The target is a DUF3052 domain-containing protein from Saganbacteria.

Target sequence, possibly a single domain: MEITGKETIWPVNPTRNFIKNLIANVPKTCKIIFDYNEEPVEIIIYWFRSKKEEDLYELFKNLKDKCTKALWFVISKTPGSLSAEILKDIAAQNKMAHNKTSDFTKDEYGIRFVYRAVEER

Starting nanobody, numbered sequentially along the chain: QVKLQESGGGLVQPGESLTLSCAVSVRLSRIYFEGWYRQAPGKQREMVASITKLGSTEYLDSVKGRFTVSRDNTKNTVKLQMNSLKPEDTAIYYCNALIVLRGILYEYWGQGTQVTVSS

Predicted starting complex, target first:
Amino acid sequence: MEITGKETIWPVNPTRNFIKNLIANVPKTCKIIFDYNEEPVEIIIYWFRSKKEEDLYELFKNLKDKCTKALWFVISKTPGSLSAEILKDIAAQNKMAHNKTSDFTKDEYGIRFVYRAVEER
Amino acid sequence: QVKLQESGGGLVQPGESLTLSCAVSVRLSRIYFEGWYRQAPGKQREMVASITKLGSTEYLDSVKGRFTVSRDNTKNTVKLQMNSLKPEDTAIYYCNALIVLRGILYEYWGQGTQVTVSS
């Protein structure tokens, strides 16, 4: 017997369609939270929407400190949007590495970061 | 139980402004997502503007720069400011909300308010 899908998932600023699809499709053993409750969260999915006052490094670190398995950033495909390479550099400074990219919509894609020991890549 | 009631619709001339309000029967802090949708005769309902719990907004491309969605916590309402109205904005406007109750996400719709911009 395998015990899988016990993750707590925190979507932050999701689209309406994404949150409805997530609820419909996530394994029933998973828990979706809508507000942070001071407990570490296995999976955080963060929609970055170009807020003026955010320091990207501090944002990443704050989310990483709350996350135990995977941190996703969802960013716009529009030219001039947040650079994936900037996020990857910040992740490396925080002992995380990207291991997946995925389309979320025609206008957005996601980059998945996971904790890794420092390794030669 | 949870009720959404739109107000502020009406008949206006091109270039004029209207403010739509959506009165919500629960505290705004329980609203996870709120959006304004519209439906013109013979058209599918489309999202016009939305605001998340954290205050992030999205807009239909054709209304960007003219429409603004916001929350008014003192009146427990969500508002849509519509400026520089065009005949193409004529539609029934609906408030939509995703509200979390006891860890379950429920979707609610208002009954709609008519906005008519004369041609």

All structures and outcomes here come from computation, and no affinity has been measured.

## Round 1: S56T

The substitution S56T, in the binder's CDR2, is inferior by the score to the starting design, which remains the baseline. Threonine keeps the hydroxyl of serine and adds a methyl group. Neither version is placed reliably on the target, so no contact explains the difference.

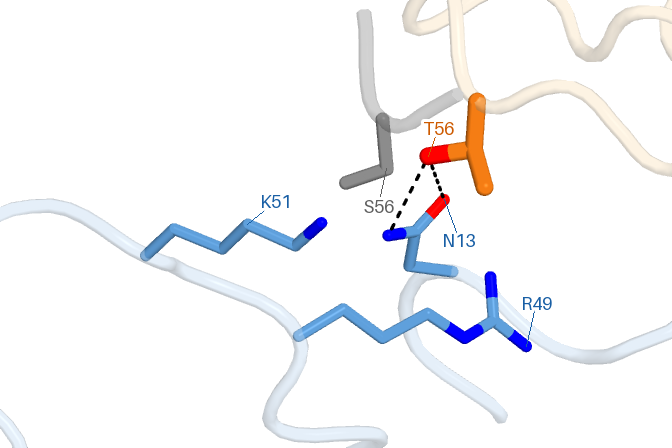
S56T near target Asn13, Arg49 and Lys51, with the old side chain in gray, the new one in orange and target residues in blue. In every panel, a dashed line is a polar contact in that particular model; the text goes by what most predictions agree on, which may be fewer bonds.

## Round 2: Y32D and E58D

Combining Y32D in CDR1 with E58D in CDR2 comes out behind in the prediction, and both are dropped. The first trades an aromatic ring for a small acid, and the second shortens an existing acid. The binding mode stays uncertain, and their effects cannot be separated.

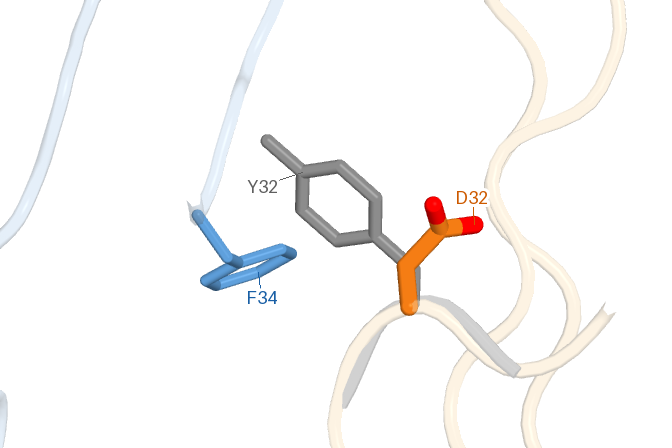
Y32D near target Phe34, with the old binder laid onto the new pose.

## Round 3: E58K

E58K is predicted to destabilize the complex and is not kept. It reverses a charge in CDR2, but without a dependable model of either complex, the loss cannot be traced to a particular target residue.

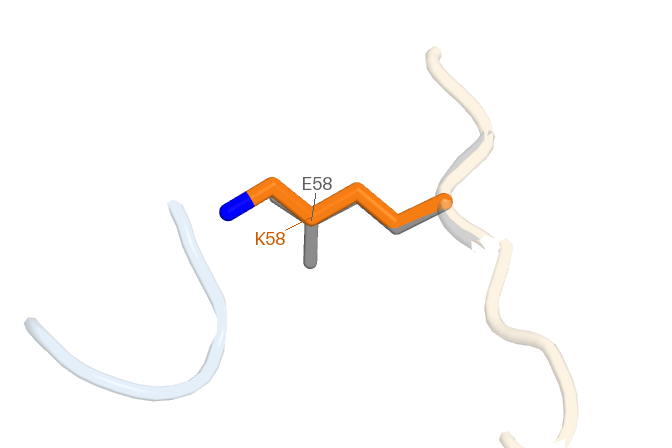
E58K with the old binder laid onto the new pose and no target residue close enough to draw.

## Round 4: L54F

With L54F, also in CDR2, the design is inferior by the score. The side chain remains hydrophobic but becomes larger and aromatic. Docking is unresolved before and after, leaving the result unexplained, and Leu54 stays.

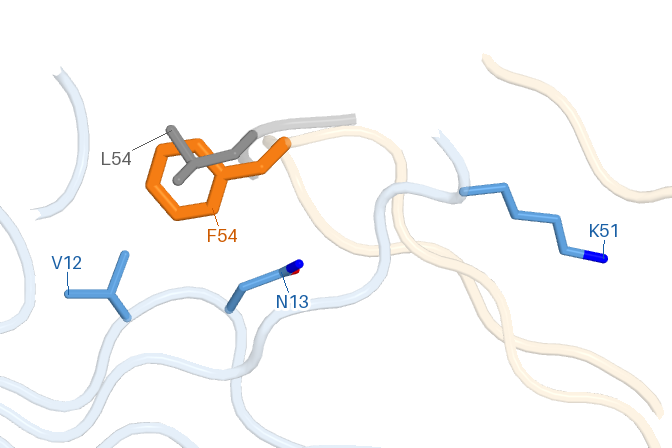
L54F near target Val12, Asn13 and Lys51.

## Round 5: L28S

L28S in CDR1 comes out ahead in the prediction and becomes the baseline. The nanobody now adopts a definable position on the target, although Ser28 itself makes no persistent contact. The benefit is presumably indirect: a small polar residue in place of leucine may change which loop conformations are favored.

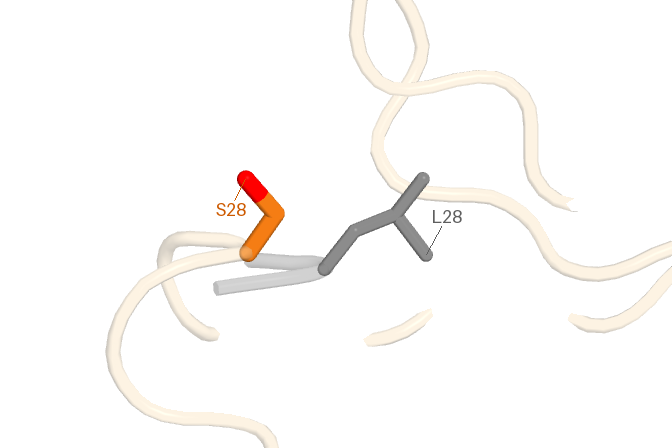
L28S, with no target residue close enough to draw.

## Round 6: S56N

S56N is predicted to destabilize the complex greatly, so Ser56 is retained. In the baseline, this CDR2 serine hydrogen-bonds to target Asn13 and lies against target Arg49, both loop residues. With asparagine, the model no longer settles on a binding mode. The longer amide may be harder to accommodate in this arrangement of the loop.

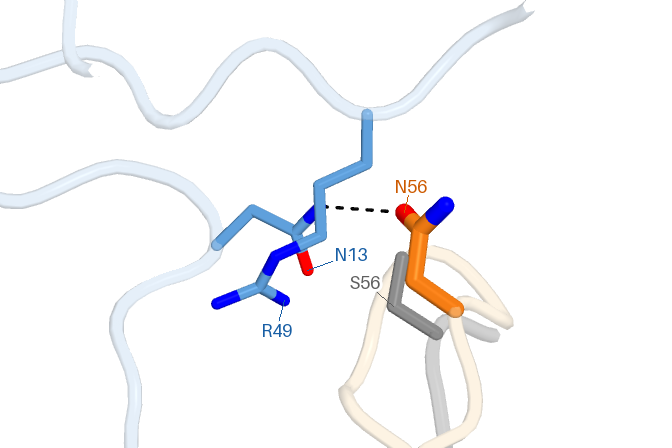
S56N near target Asn13 and Arg49.

## Round 7: Y32S

Y32S in CDR1 falls far behind in the prediction and is discarded. Binder Tyr32 hydrogen-bonds to the backbone of target Pro11 and rests against Pro14, Ile19 and Phe34, whereas the serine variant cannot be placed with confidence. Serine offers a hydroxyl but neither the reach nor the ring, which suggests that this hydrophobic patch needs a large side chain to cover it.

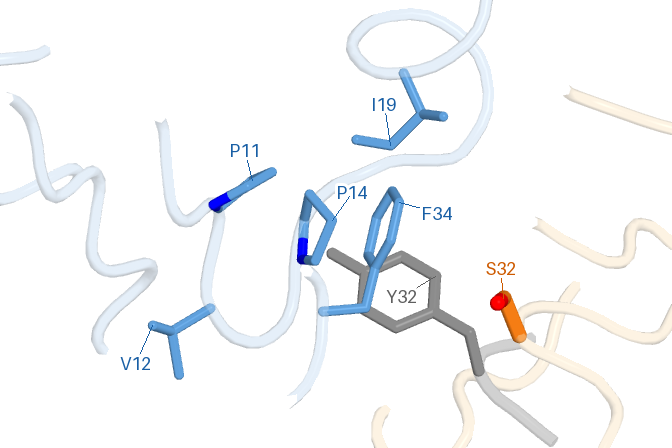
Y32S among target Pro11, Val12, Pro14, Ile19 and Phe34.

## Round 8: L98I

By the score, L98I in CDR3 is markedly inferior, and the baseline stands. Binder Leu98 lies against Arg16 in a target helix, and the isoleucine variant loses any well-defined docking. The two residues have the same size and similar hydrophobicity, so shape is the likely cause: isoleucine branches closer to the backbone.

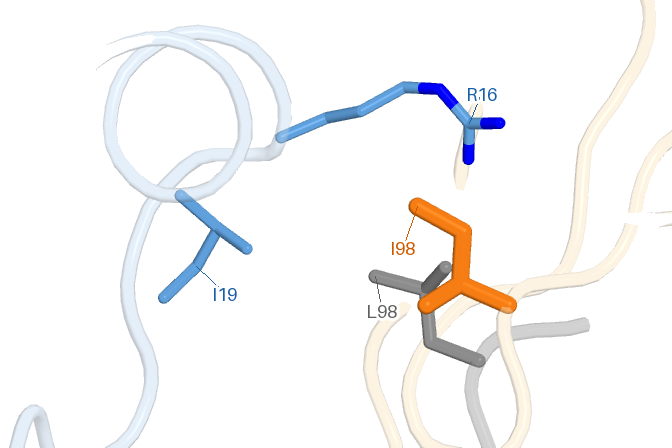
L98I near target Arg16 and Ile19.

## Round 9: F33D

A large destabilization of the complex is predicted for F33D in CDR1, which is not adopted. Binder Phe33 contacts target Thr15 and Arg16, while aspartate leaves the binding mode unresolved. An acid might seem a natural partner for arginine, but the site appears to favor a ring that can lie along the side chain.

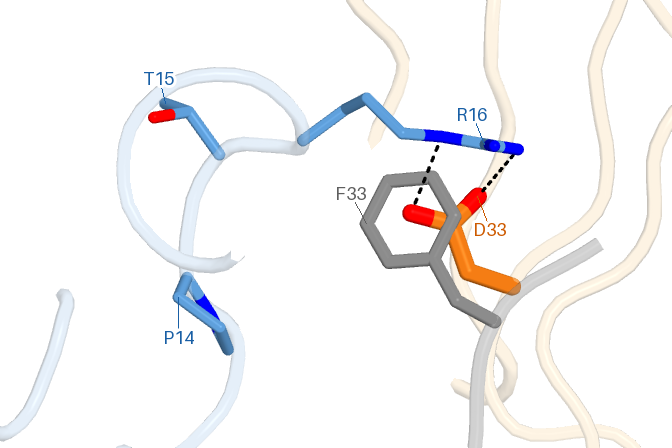
F33D near target Pro14, Thr15 and Arg16.

## Round 10: F33H

F33H is superior by the score and is carried forward. Histidine keeps the contact with target Arg16 and exchanges Thr15 for Ile19. Elsewhere in the binder, Leu98 also reaches Ile19, while Asn96 loses its hydrogen bond to Arg16. Unlike aspartate, histidine preserves a flat ring, and the added contact with the target helix may outweigh the lost bond.

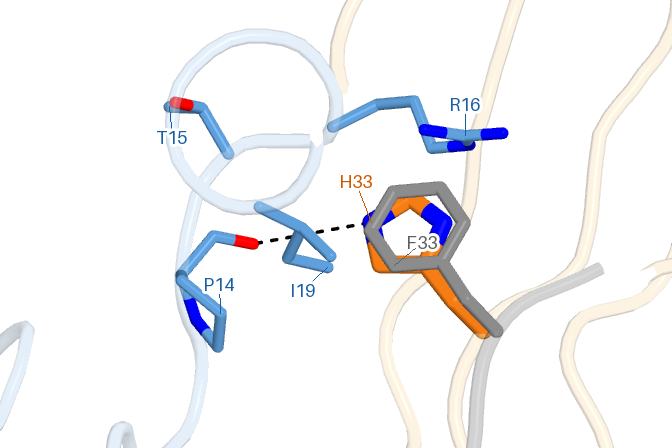
F33H near target Pro14, Thr15, Arg16 and Ile19.

## Round 11: S56N

On the His33 baseline, S56N comes out far behind in the prediction and is rejected. Binder Ser56 still bonds to target Asn13 and touches Arg49, and asparagine again leaves the nanobody without a reliable placement. The change at position 33 has apparently not eased this sensitivity.

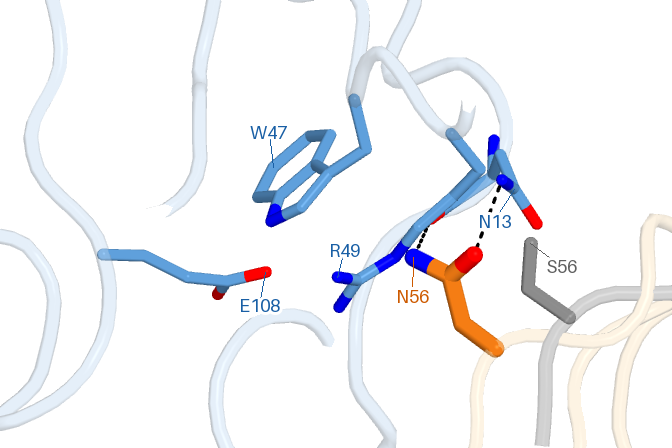
S56N with target Asn13, Trp47, Arg49 and Glu108.

## Round 12: K53N

K53N in CDR2 is predicted to stabilize the complex and enters the baseline. Binder Lys53 forms a salt bridge with target Asp35, whereas Asn53 has no lasting partner, so the contacts do not explain the gain. An exposed salt bridge can contribute little once the costs of shedding water and immobilizing a lysine are paid, which may be the case here.

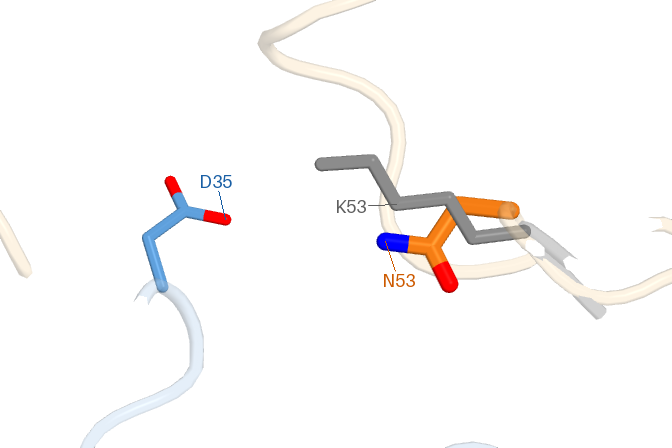
K53N near target Asp35.

## Round 13: S56N

Applied alongside Asn53, S56N is far inferior by the score, and serine stays. This time the complex remains defined: Asn56 keeps the hydrogen bond that serine makes to target Asn13 and also presses against that residue. However, Tyr37 in the binder framework loses its hydrogen bond to target Arg16. Fitting the larger side chain may shift the binder at a cost elsewhere.

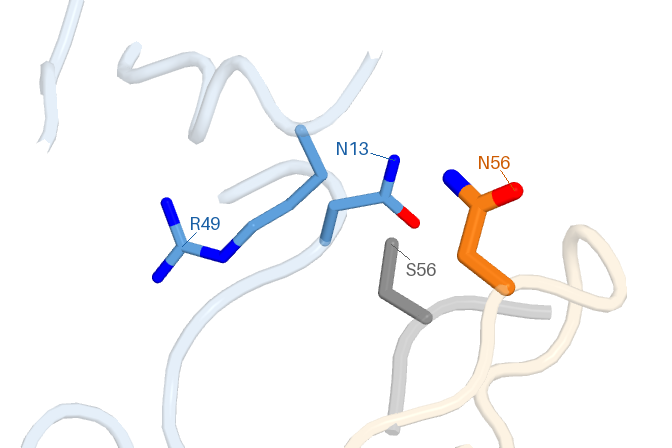
S56N beside target Asn13 and Arg49.

## Round 14: H33F and T52N

H33F in CDR1 and T52N in CDR2 together come out ahead in the prediction, and both join the baseline. Binder His33 hydrogen-bonds to the backbone of target Pro14 and touches Arg16. The restored phenylalanine cannot make that bond but covers Pro14, Thr15, Arg16 and Ile19. Binder Asn52 keeps threonine's hydrogen bond to target Asn13, gives up its packing against that residue, and adds a bond to the Pro14 backbone.

Three other binder residues gain contact with the target helix: Tyr37 with Arg16, Leu98 with Lys20, and Leu105 with Ile23. The amide at 52 plausibly takes over the backbone bond and frees position 33 for nonpolar packing. That could explain why phenylalanine suits this design despite trailing histidine earlier, although neither substitution is tested alone on this baseline.

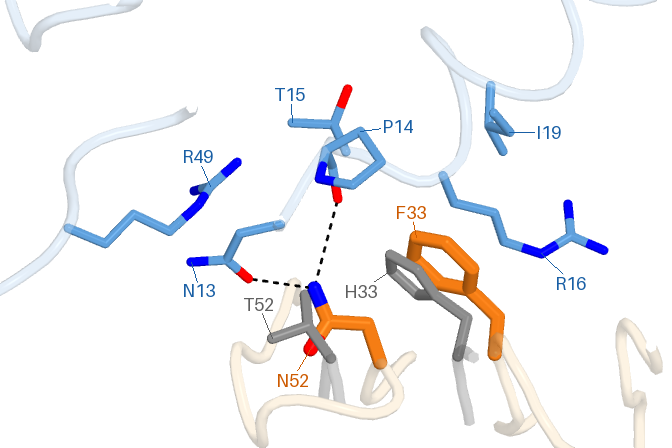
H33F and T52N with target Asn13, Pro14, Thr15, Arg16, Ile19 and Arg49.

## Round 15: S29D

S29D in CDR1 is about level with the baseline by the score and is not carried forward. Neither serine nor aspartate engages the target consistently, so the added charge seems to have no partner to attract or repel.

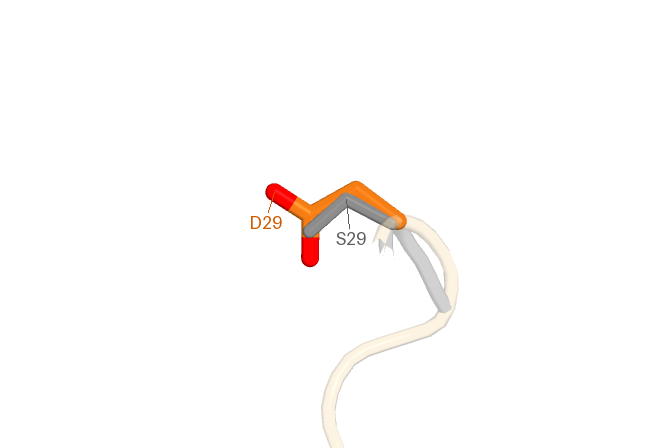
S29D, with no target residue within drawing range.

## Round 16: S56N

On the baseline containing Asn52, S56N leaves the predicted stability essentially unchanged, and Ser56 is kept. Asparagine gives up the hydrogen bond to target Asn13 and leans on Arg49 instead. Binder Tyr32 also loses its bond to the Pro11 backbone, and Phe33 its contact with Pro14. These losses do not account for the neutral result, but the interface built in round 14 may depend less on position 56.

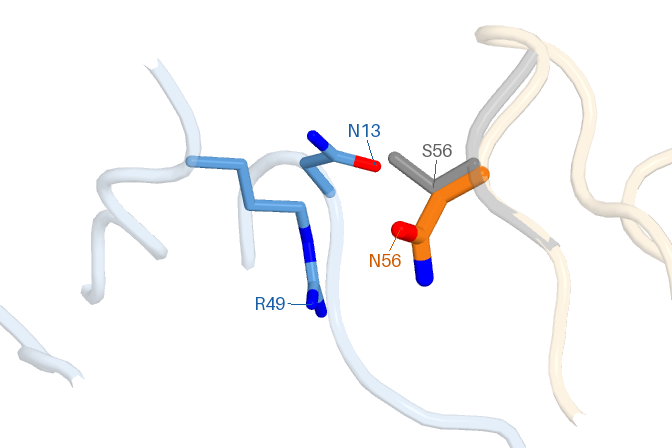
S56N shown with target Asn13 and Arg49.

## Round 17: R30N

R30N in CDR1 comes out roughly even in the prediction, so the baseline is unchanged. Neither side chain holds a contact with the target. Binder Tyr32 again loses its hydrogen bond to the Pro11 backbone without an evident penalty, suggesting that its ring matters more than that bond.

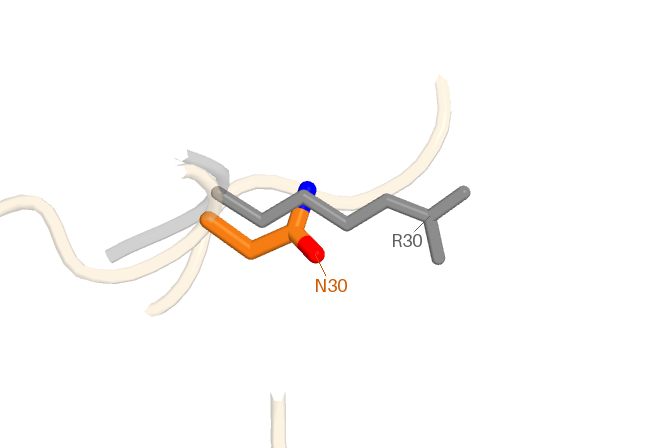
R30N, with no target residue near enough to draw.

## The final design

The best design is the baseline from round 14, which differs from the start by L28S, T52N and K53N. It is far superior to the start by the score, although its predicted interface is only moderately confident.

Final sequence: QVKLQESGGGLVQPGESLTLSCAVSVRSSRIYFEGWYRQAPGKQREMVASINNLGSTEYLDSVKGRFTVSRDNTKNTVKLQMNSLKPEDTAIYYCNALIVLRGILYEYWGQGTQVTVSS

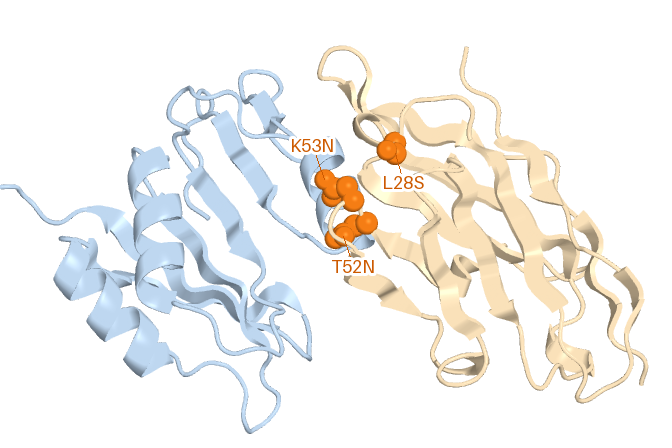
The final complex, with the target in pale blue, the binder in pale orange and side chains that differ from the start as orange spheres.

## What this target wants from a binder

The predictions favor rings at binder positions 32 and 33. Tyr32 covers target Pro14, Ile19 and Phe34, while Phe33 spans Pro14 to Arg16 and reaches Ile19. Histidine also serves at 33, and the preferred ring appears to depend on its neighbors. CDR3 extends the nonpolar surface, with Leu98 against target Arg16 and Lys20, Val100 against Phe34, and Leu105 against Ile23 and Phe34.

Polar partners complete the modelled interface. Target Arg16 hydrogen-bonds to binder Tyr37 and Asn96, and its backbone bonds to Glu58, while binder Glu107 forms salt bridges with both Arg16 and Lys20. Around target Asn13, compact hydrogen-bonding side chains are favored, namely Asn52 and Ser56, with Leu54 alongside. Of these positions, 37, 96, 100, 105 and 107 are never varied, so their roles rest on the modelled contacts alone.

The predictions disfavor small polar residues in place of the rings at 32 and 33, isoleucine at 98, and asparagine at 56, which is neutral at best. Thr56, Lys58 and Phe54 also trail, though only in designs with uncertain docking. Away from the contacts, serine at 28 and asparagine at 53 are preferred, and a salt bridge to target Asp35 appears dispensable.